The surface that the nanobody covered on its target, a DUF3592 domain-containing protein from an Acidobacteriota bacterium, spanned an acidic strand, parts of neighbouring strands, a short stretch of helix and nearby loops. All structures and outcomes here were computed, and none of the effects was confirmed by experiment.

Target sequence: MQKSFFRRLVDKILRRNSEDEYRKWLLRYGRVVEGRVIDADDESLNTTTIYYCYHISNVRYESSQLLTPEQGLHRAKYFPGAAVSVRFDPRYPGRAVVE

Starting nanobody: QVQLVESGGGLVQAGGSLRLSCAASGFTFSSRNMWWYRQAPGKEREWVAAISKSGGLTWYADSVKGRFTISRDNAKNTVYLQMNSLKPEDTAVYYCNVAARGPSGYLDLYWGQGTQVTVSA

A model of the two together, with the target as the first chain:
């Protein structure tokens, strides 16, 4: 069963707000590790998703992130192979953001 | 298996031009962005240029803007780097690169063997 257009829009807005707050939390309280950009997709003008990896205690993690508007102004920094600072939740190390 | 083979390198005088090619196989070429990198002796590998999977968007390192042009031919599974107004500082081994999933299931970077470009003063 598909949700109505309005319900899908509301759900998207609420999920975005929660993700923004969790990003703020990770940027302030998350532990830092060096990661590396693996790939990037530009699906529309000024919209870039990066794919990256990082290692914690010899365990490899892969994640993805839509670049924030500020990060998008400097998207040349997020090319494949680039080193990036990754903030992760030590209780759930697969939950991370790129600074 | 992913394979990338660069060609077109050589010795050229400063101010000259070269066109590099990268032939790709082992993945769906038209679904992947492609990159060029270079590595000079004693230096880390540095990014040079990138092109979107459709070929509609391109990006360049500041050191090569206006001199280098990346392009692709999805029918030939090939990405190109046209290098004009070459300088001695462009001397390096040039690599193309793609992200793809290997046997382990992880998304990883794959590199060609590289092609040497030498620019004499």
């Amino acid at each position: 069963m598909q949700k109505s257009f309005f319900r899908r829009l509301v759900d998207k807005i609420l999920r975005r707000n929660s993700e923004d707050e969790y990003r703020k939390w990770l940027l302030r309280y998350g532990r830092v590790v060096e990661g590396r950009v693996i790939d990037a997709d530009d699906e529309s003008l000024n919209t870039t998703t990066i794919y990256y990896c990082y290692h914690i205690s010899n365990v490899r993690y892969e994640s993805s992130q839509l670049l924030t508007p500020e990060q998008g102004l400097h998207r040349a920094k997020y090319f494949p192979g680039a080193a990036v600072s990754v903030r992760f939740d030590p209780r759930y190390p697969g939950r991370a953001v790129v600074e | 298996q992913v394979q990338l083979v660069e060609s077109g390198g050589g010795l050229v005088q400063a101010g000259g031009s070269l066109r590099l090619s990268c032939a790709a196989s082992g993945f769906t070429f038209s679904s992947r962005n492609m990159w060029w990198y270079r590595q000079a002796p004693g230096k880390e590998r540095e990014w040079v240029a990138a092109i979107s999977k459709s070929g509609g968007l391109t990006w360049y390192a500041d050191s090569v803007k206006g001199r280098f042009t990346i392009s692709r031919d999805n029918a030939k599974n090939t990405v190109y780097l046209q290098m004009n107004s070459l300088k001695p500082e462009d001397t390096a081994v040039y690599y193309c690169n793609v992200a793809a999933r290997g046997p382990s299931g992880y998304l990883d970077l794959y590199w060609g063997q590289g092609t040497q470009v030498t620019v004499s003063a």

Residues are numbered sequentially along each chain, without an antibody numbering scheme. Each mutant carried one replacement in the nanobody and was compared with the reference, the best design up to that point.

R101N replaced a CDR3 arginine that formed a salt bridge with the target's E62. The mutant was a much poorer predicted binder, and its position on the target could not be modelled reliably. Asparagine is shorter and neutral, so the loss of the charge pair was a plausible cause.

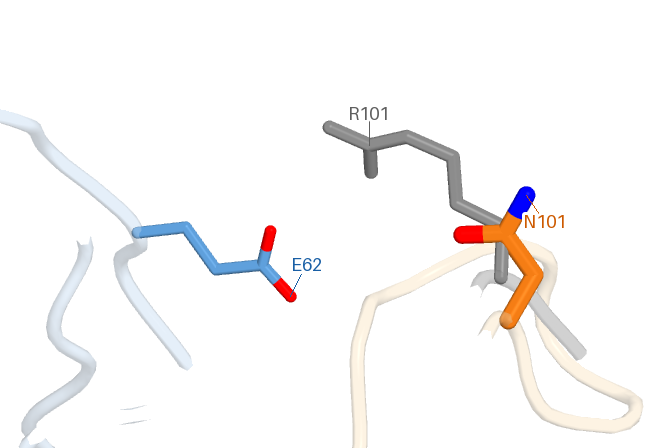
R101N near the target's E62, with the old side chain in gray, the new one in orange and the target in blue. Here and below, any dashes link polar atoms that lie close in one sampled model; the text follows the consensus of the predictions, so the two can differ.

L109Q, also in CDR3, changed a leucine that lay against the target's I38 and P80. This gave a far better predicted binder. Glutamine stayed against P80 and hydrogen-bonded to the backbone of I38, while the nanobody's N33 gained a hydrogen bond to the target's D42, and W59 reached the target's A76. Even beside hydrophobic side chains, a backbone can offer polar partners, which an amide probably exploited where leucine could not. The mutant became the reference.

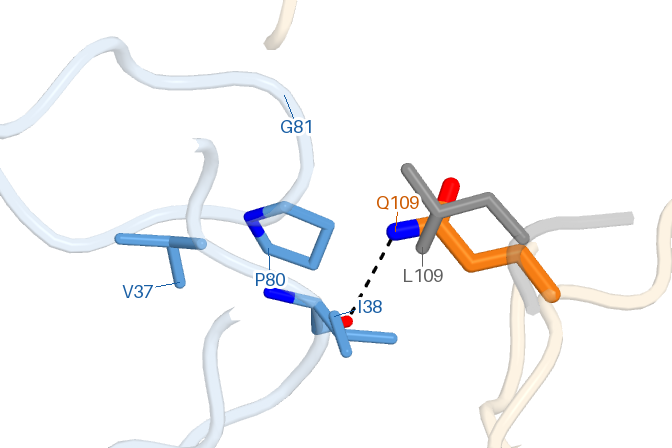
L109Q with the target's V37, I38, P80 and G81.

In CDR2, L57A shortened a leucine that in this reference touched the target's L45. A much poorer predicted binder resulted. Alanine made no lasting contact, and the N33 bond to the target's D42 and the W59 contact with its A76 both disappeared. A methyl group was presumably too short to support this edge of the interface.

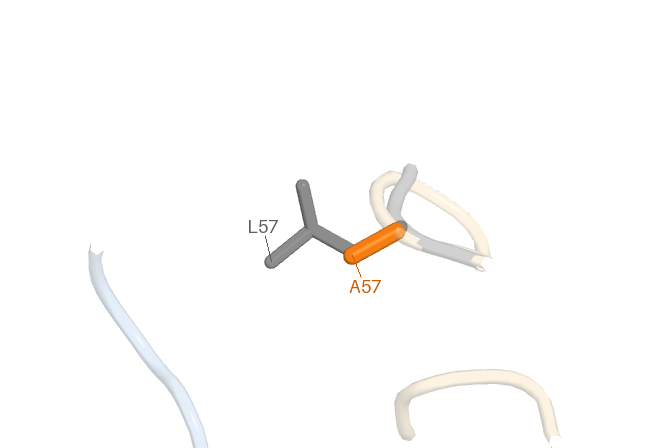
L57A, with the old binder laid onto the new pose and no target residue close enough to be drawn.

L57P exchanged the same leucine, the partner of the target's L45, for proline. It too made a far poorer predicted binder. Proline only grazed the target's D42, and in CDR1, R32 lost its salt bridge to the target's D39 and N33 its bond to D42. The ring likely lacked leucine's reach and may also have constrained the loop.

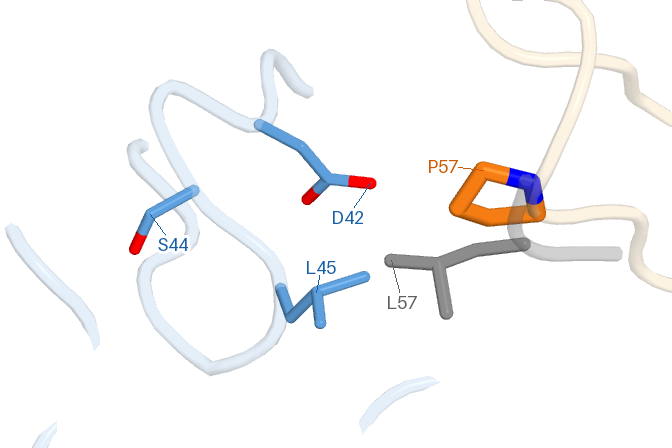
L57P with the target's D42, S44 and L45.

R32P removed the CDR1 arginine paired with the target's D39. The outcome was a much poorer predicted binder. Proline had no persistent partner, and W59 left the target's A76. The missing positive charge beside an acidic strand could explain this, though so could a change in loop shape.

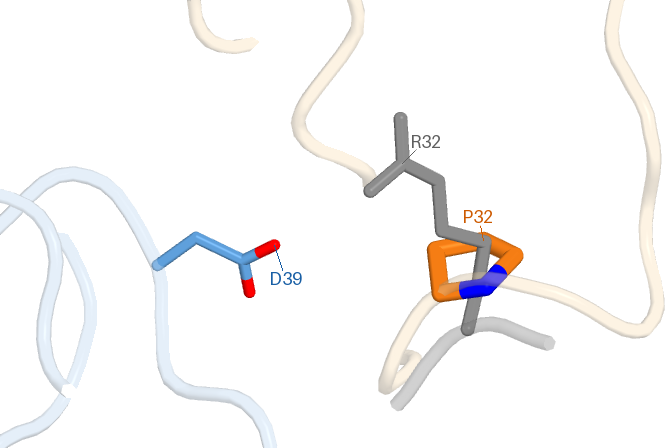
R32P beside the target's D39.

Y106F took the hydroxyl off a CDR3 tyrosine that rested on the target's R60. This mutant was a better predicted binder. Phenylalanine touched both R60 and E62 on the target, and the nanobody's L57 added a contact with the target's S44. Without the hydroxyl, the ring may have settled more closely over the aliphatic parts of those charged side chains. Y106F joined L109Q in the reference.

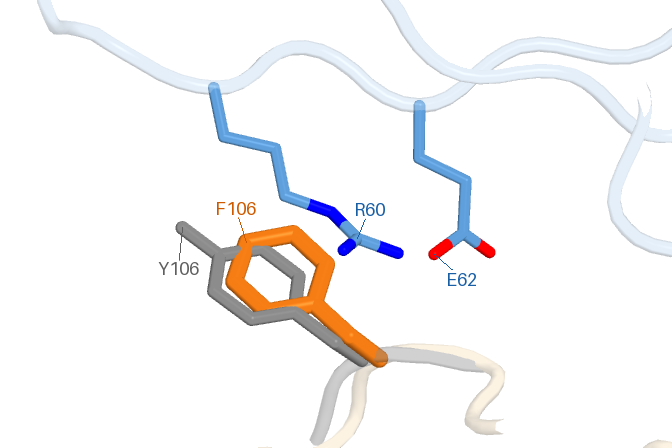
Y106F with the target's R60 and E62.

S52W put tryptophan in place of a CDR2 serine that only brushed the target's D42. It produced a far poorer predicted binder. The indole lay against D42, N33 switched its hydrogen bond from the target's D42 to D41, and D108 gained a salt bridge with the target's R60. However, K53 lost its salt bridge to the target's E43, and L57 left the target's S44. The bulk seemed to displace useful neighbours.

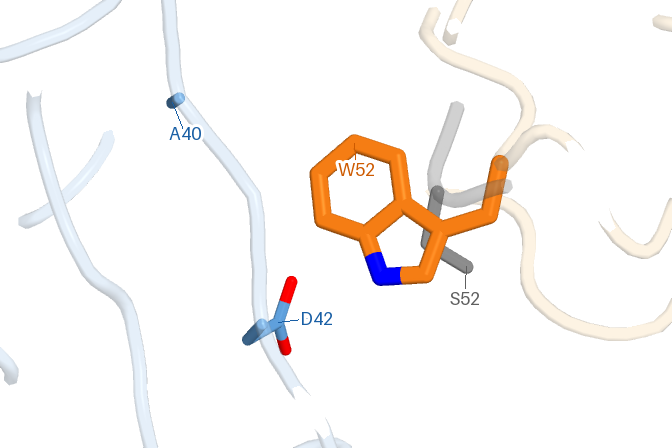
S52W with the target's A40 and D42.

N33R altered the CDR1 asparagine that hydrogen-bonded to the target's A40 backbone and to D42. The mutant came out a much poorer predicted binder. Arginine touched A40 and formed a salt bridge with D42, but the backbone bond was gone. K53 parted from the target's E43, and L57 lost the target's S44 while gaining D42. A complementary charge apparently could not make up for the fit of a compact amide.

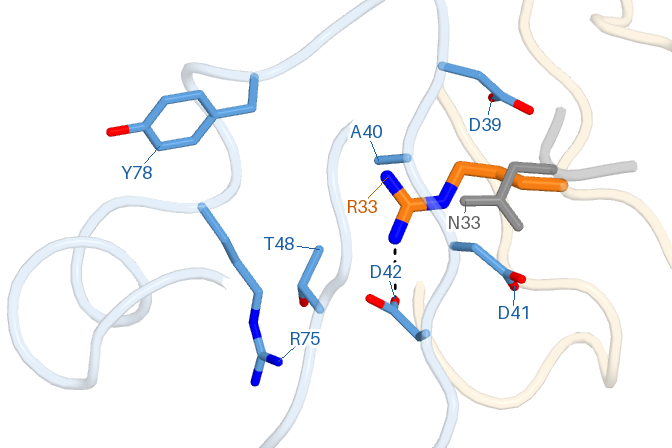
N33R among the target's D39, A40, D41, D42, T48, R75 and Y78.

L57I swapped the leucine, which now lay against the target's S44 and L45, for its isomer. The result was a far poorer predicted binder with no dependable placement on the target, leaving no contacts to explain it. Isoleucine branches closer to the backbone. Taken with alanine and proline, this suggested that leucine's particular shape mattered, beyond its hydrophobicity.

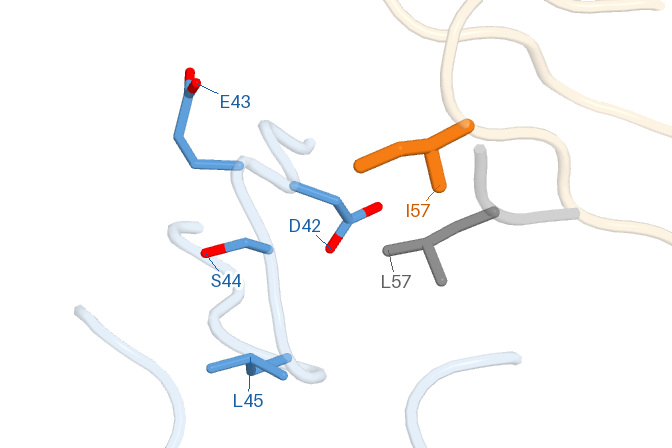
L57I with the target's D42, E43, S44 and L45.

N33D turned the amide that bonded to the target's A40 backbone and D42 into a carboxylate. This made a much poorer predicted binder. Aspartate formed a salt bridge with the target's R75, but it lost the original hydrogen bonds and sat close to the like charge of D42. Since arginine had also fared badly, the site appeared to need a small, neutral hydrogen-bond donor.

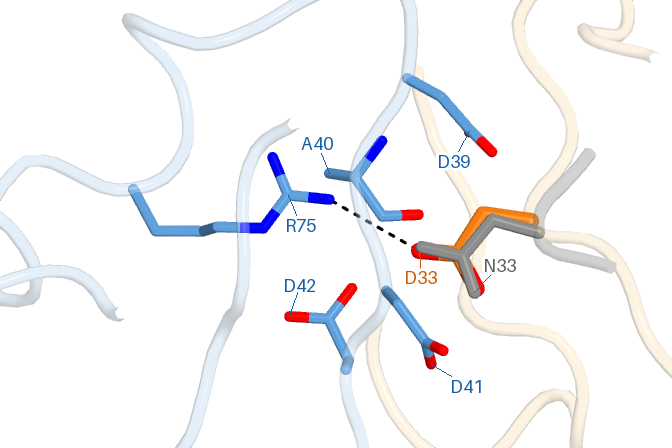
N33D among the target's D39, A40, D41, D42 and R75.

F106P replaced the aromatic ring lying over the target's R60 and E62. A far poorer predicted binder emerged, and the complex had no trustworthy arrangement. Proline lacks the flat face shared by tyrosine and phenylalanine, and it may have distorted the backbone next to L107, which hydrogen-bonded to those same target residues.

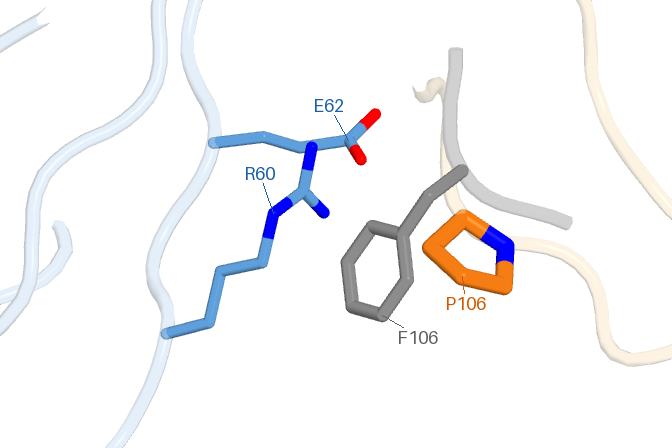
F106P with the target's R60 and E62.

S52R introduced arginine at the serine that lightly touched the target's D42. It was a much poorer predicted binder. Arginine reached the target's A40 and paired with D42, and D108 paired with the target's R60. Yet, as with tryptophan, N33, K53 and L57 lost their respective contacts with the target's D42, E43 and S44. Such similar losses from different chemistries pointed to size as the problem.

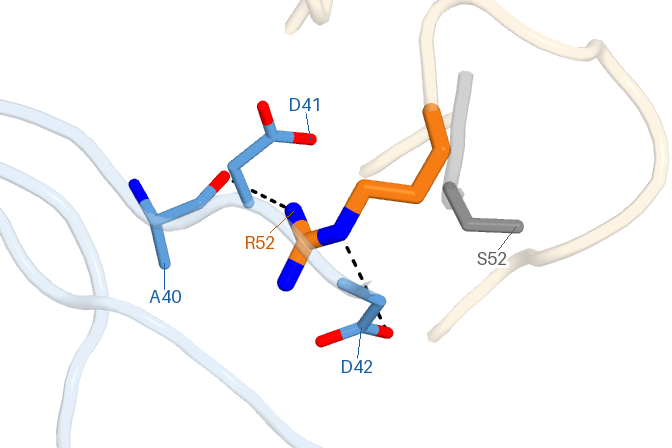
S52R with the target's A40, D41 and D42.

L107Y enlarged a CDR3 leucine that nestled against the target's I38, Y51 and E62 and hydrogen-bonded through its backbone to R60 and E62. The replacement yielded a far poorer predicted binder. Tyrosine kept the backbone bonds and the contacts with I38 and Y51, and added a hydrogen bond to the target's D39. Farther away, N33, K53 and L57 lost the target's D42, E43 and L45, respectively. The longer side chain may have shifted the whole nanobody, trading a local gain for distant losses.

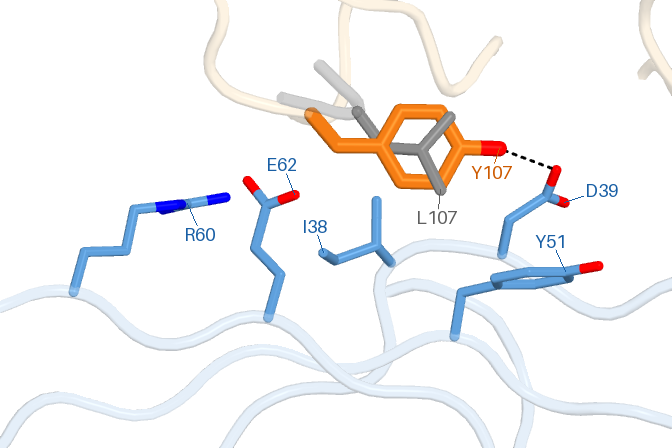
L107Y with the target's I38, D39, Y51, R60 and E62.

N97Y changed an asparagine at the base of CDR3 that scarcely reached the target's P80. The mutant proved a better predicted binder. Tyrosine lay against P80 and hydrogen-bonded to the target's I38 backbone, while Q109 gave up its own bond there. F106 also lost contact with the target's R60, as did the backbone of L107. An aromatic ring against proline, with a hydroxyl placed to reach the backbone, presumably outweighed these losses. N97Y was carried into the reference.

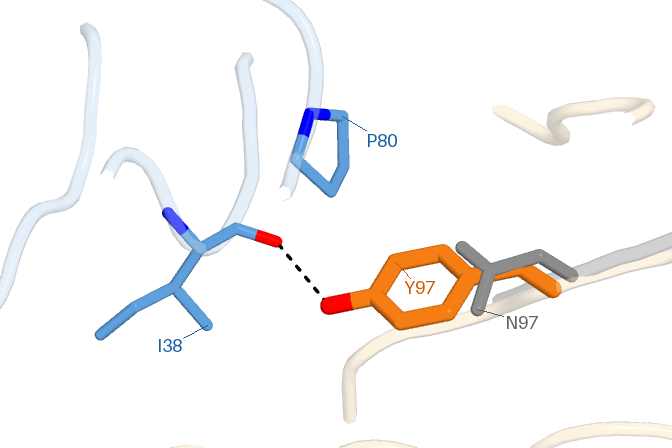
N97Y with the target's I38 and P80.

Y97T replaced that tyrosine, which linked the target's I38 backbone and P80, with a smaller hydroxyl-bearing residue. This was a much poorer predicted binder. Threonine held no stable contact. F106 and L107 regained the target's R60 and A99 touched its I38, but N33, Y37 and L57 lost contacts with the target's D42, P80 and S44, respectively. Like asparagine, threonine was probably too short to span the gap.

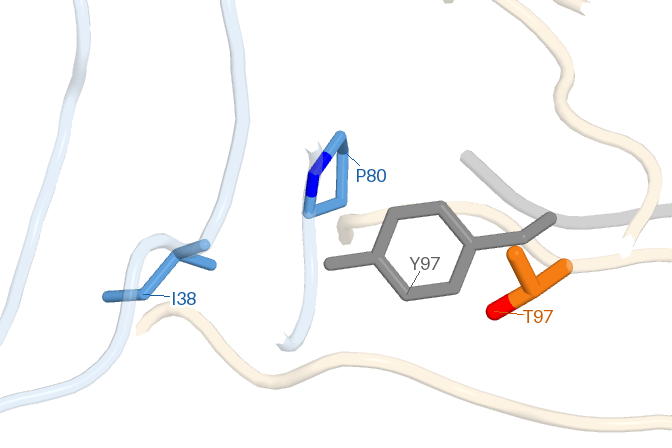
Y97T with the target's I38 and P80.

A99S added a hydroxyl to a CDR3 alanine that sat against the target's D39. The mutant was about as good a predicted binder as the reference. Serine kept the contact and hydrogen-bonded to D39, a gain perhaps offset by the cost of stripping water from both polar groups. The reference kept alanine.

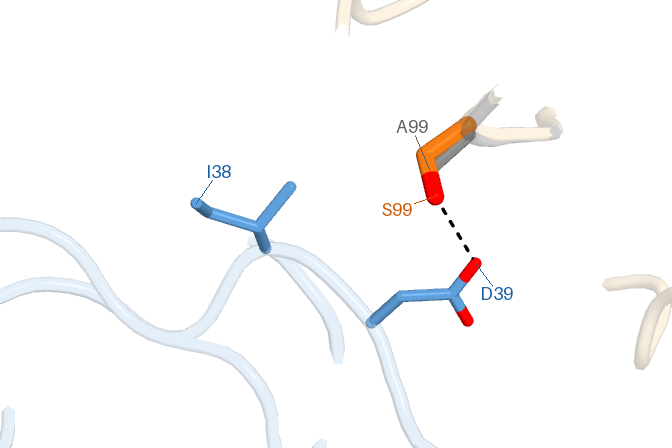
A99S with the target's I38 and D39.

Y97K substituted lysine for the tyrosine at the target's I38 and P80. It gave a far poorer predicted binder, whose docking was too uncertain to interpret. Lysine has length but no ring, and it may have placed a charge against a largely nonpolar patch.

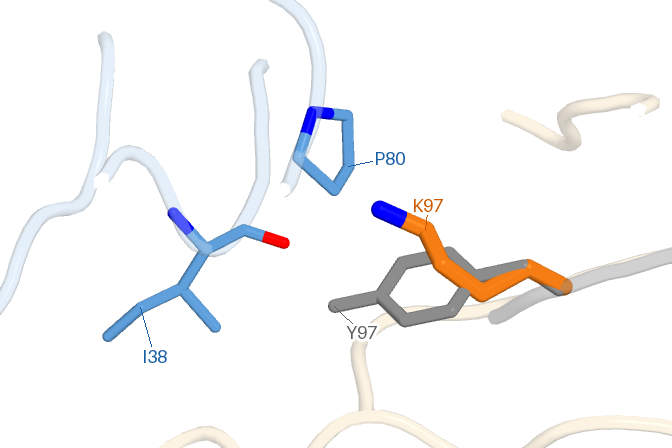
Y97K, laid onto the earlier design's pose, with the target's I38 and P80.

Y97W offered a different aromatic side chain in place of the tyrosine touching the target's I38 backbone and P80. Here too the result was a much poorer predicted binder, without a credible bound arrangement. Tryptophan is wider and lacks the terminal hydroxyl, so the site seemed to require tyrosine's geometry as well as a ring.

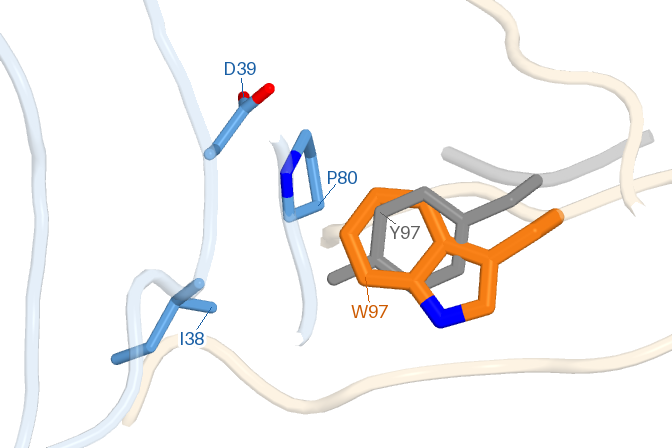
Y97W with the target's I38, D39 and P80.

A99Y placed a large ring where alanine met the target's D39. The mutant was a far poorer predicted binder and could not be positioned with confidence. Because serine had been tolerated, lack of room was a likelier cause than the hydroxyl.

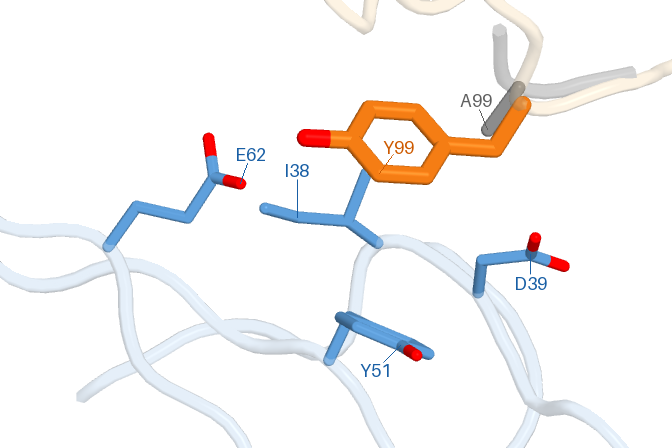
A99Y, laid onto the earlier design's pose, with the target's I38, D39, Y51 and E62.

The best design overall combined L109Q, Y106F and N97Y. It was a far better predicted binder than the starting nanobody, and its interface was modelled with confidence.

Final nanobody: QVQLVESGGGLVQAGGSLRLSCAASGFTFSSRNMWWYRQAPGKEREWVAAISKSGGLTWYADSVKGRFTISRDNAKNTVYLQMNSLKPEDTAVYYCYVAARGPSGFLDQYWGQGTQVTVSA

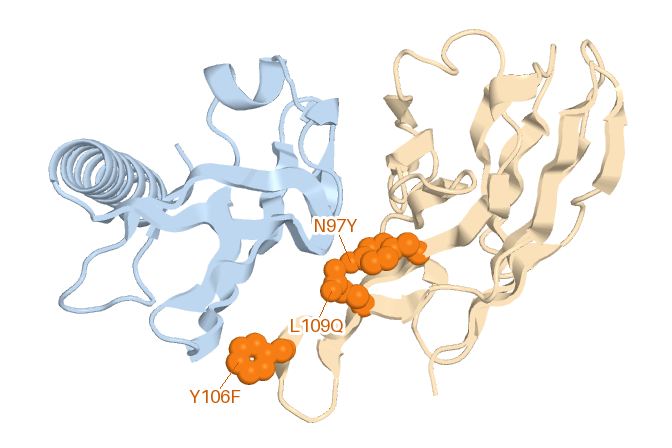
The whole final complex, with the target in pale blue, the binder in pale orange and the side chains that differ from the start as orange spheres.

For this target, the predictions favored a binder that met acidic side chains with positive charges: R32 at the target's D39, R101 at its E62 and the untested K53 at its D41 and E43. Around the target's I38 and P80, they favored side chains able to combine close contact with a backbone hydrogen bond, first Q109 and then Y97, which took over that bond while Q109 stayed against I38. Shape mattered for the nonpolar contacts, with leucine preferred at binder positions 57 and 107 and phenylalanine at 106. The binder's W35, Y37, W47 and W59, never varied, supplied aromatic cover around the target's R75, A76, F79 and P80.

The predictions also favored a neutral asparagine at binder position 33 and small residues at 52 and 99. They argued against bulk at those two sites, either charge at 33, and proline at 32, 57 or 106. Above all, they disfavored a new salt bridge or hydrogen bond that came at the cost of the existing contacts along the target's stretch from D42 to L45.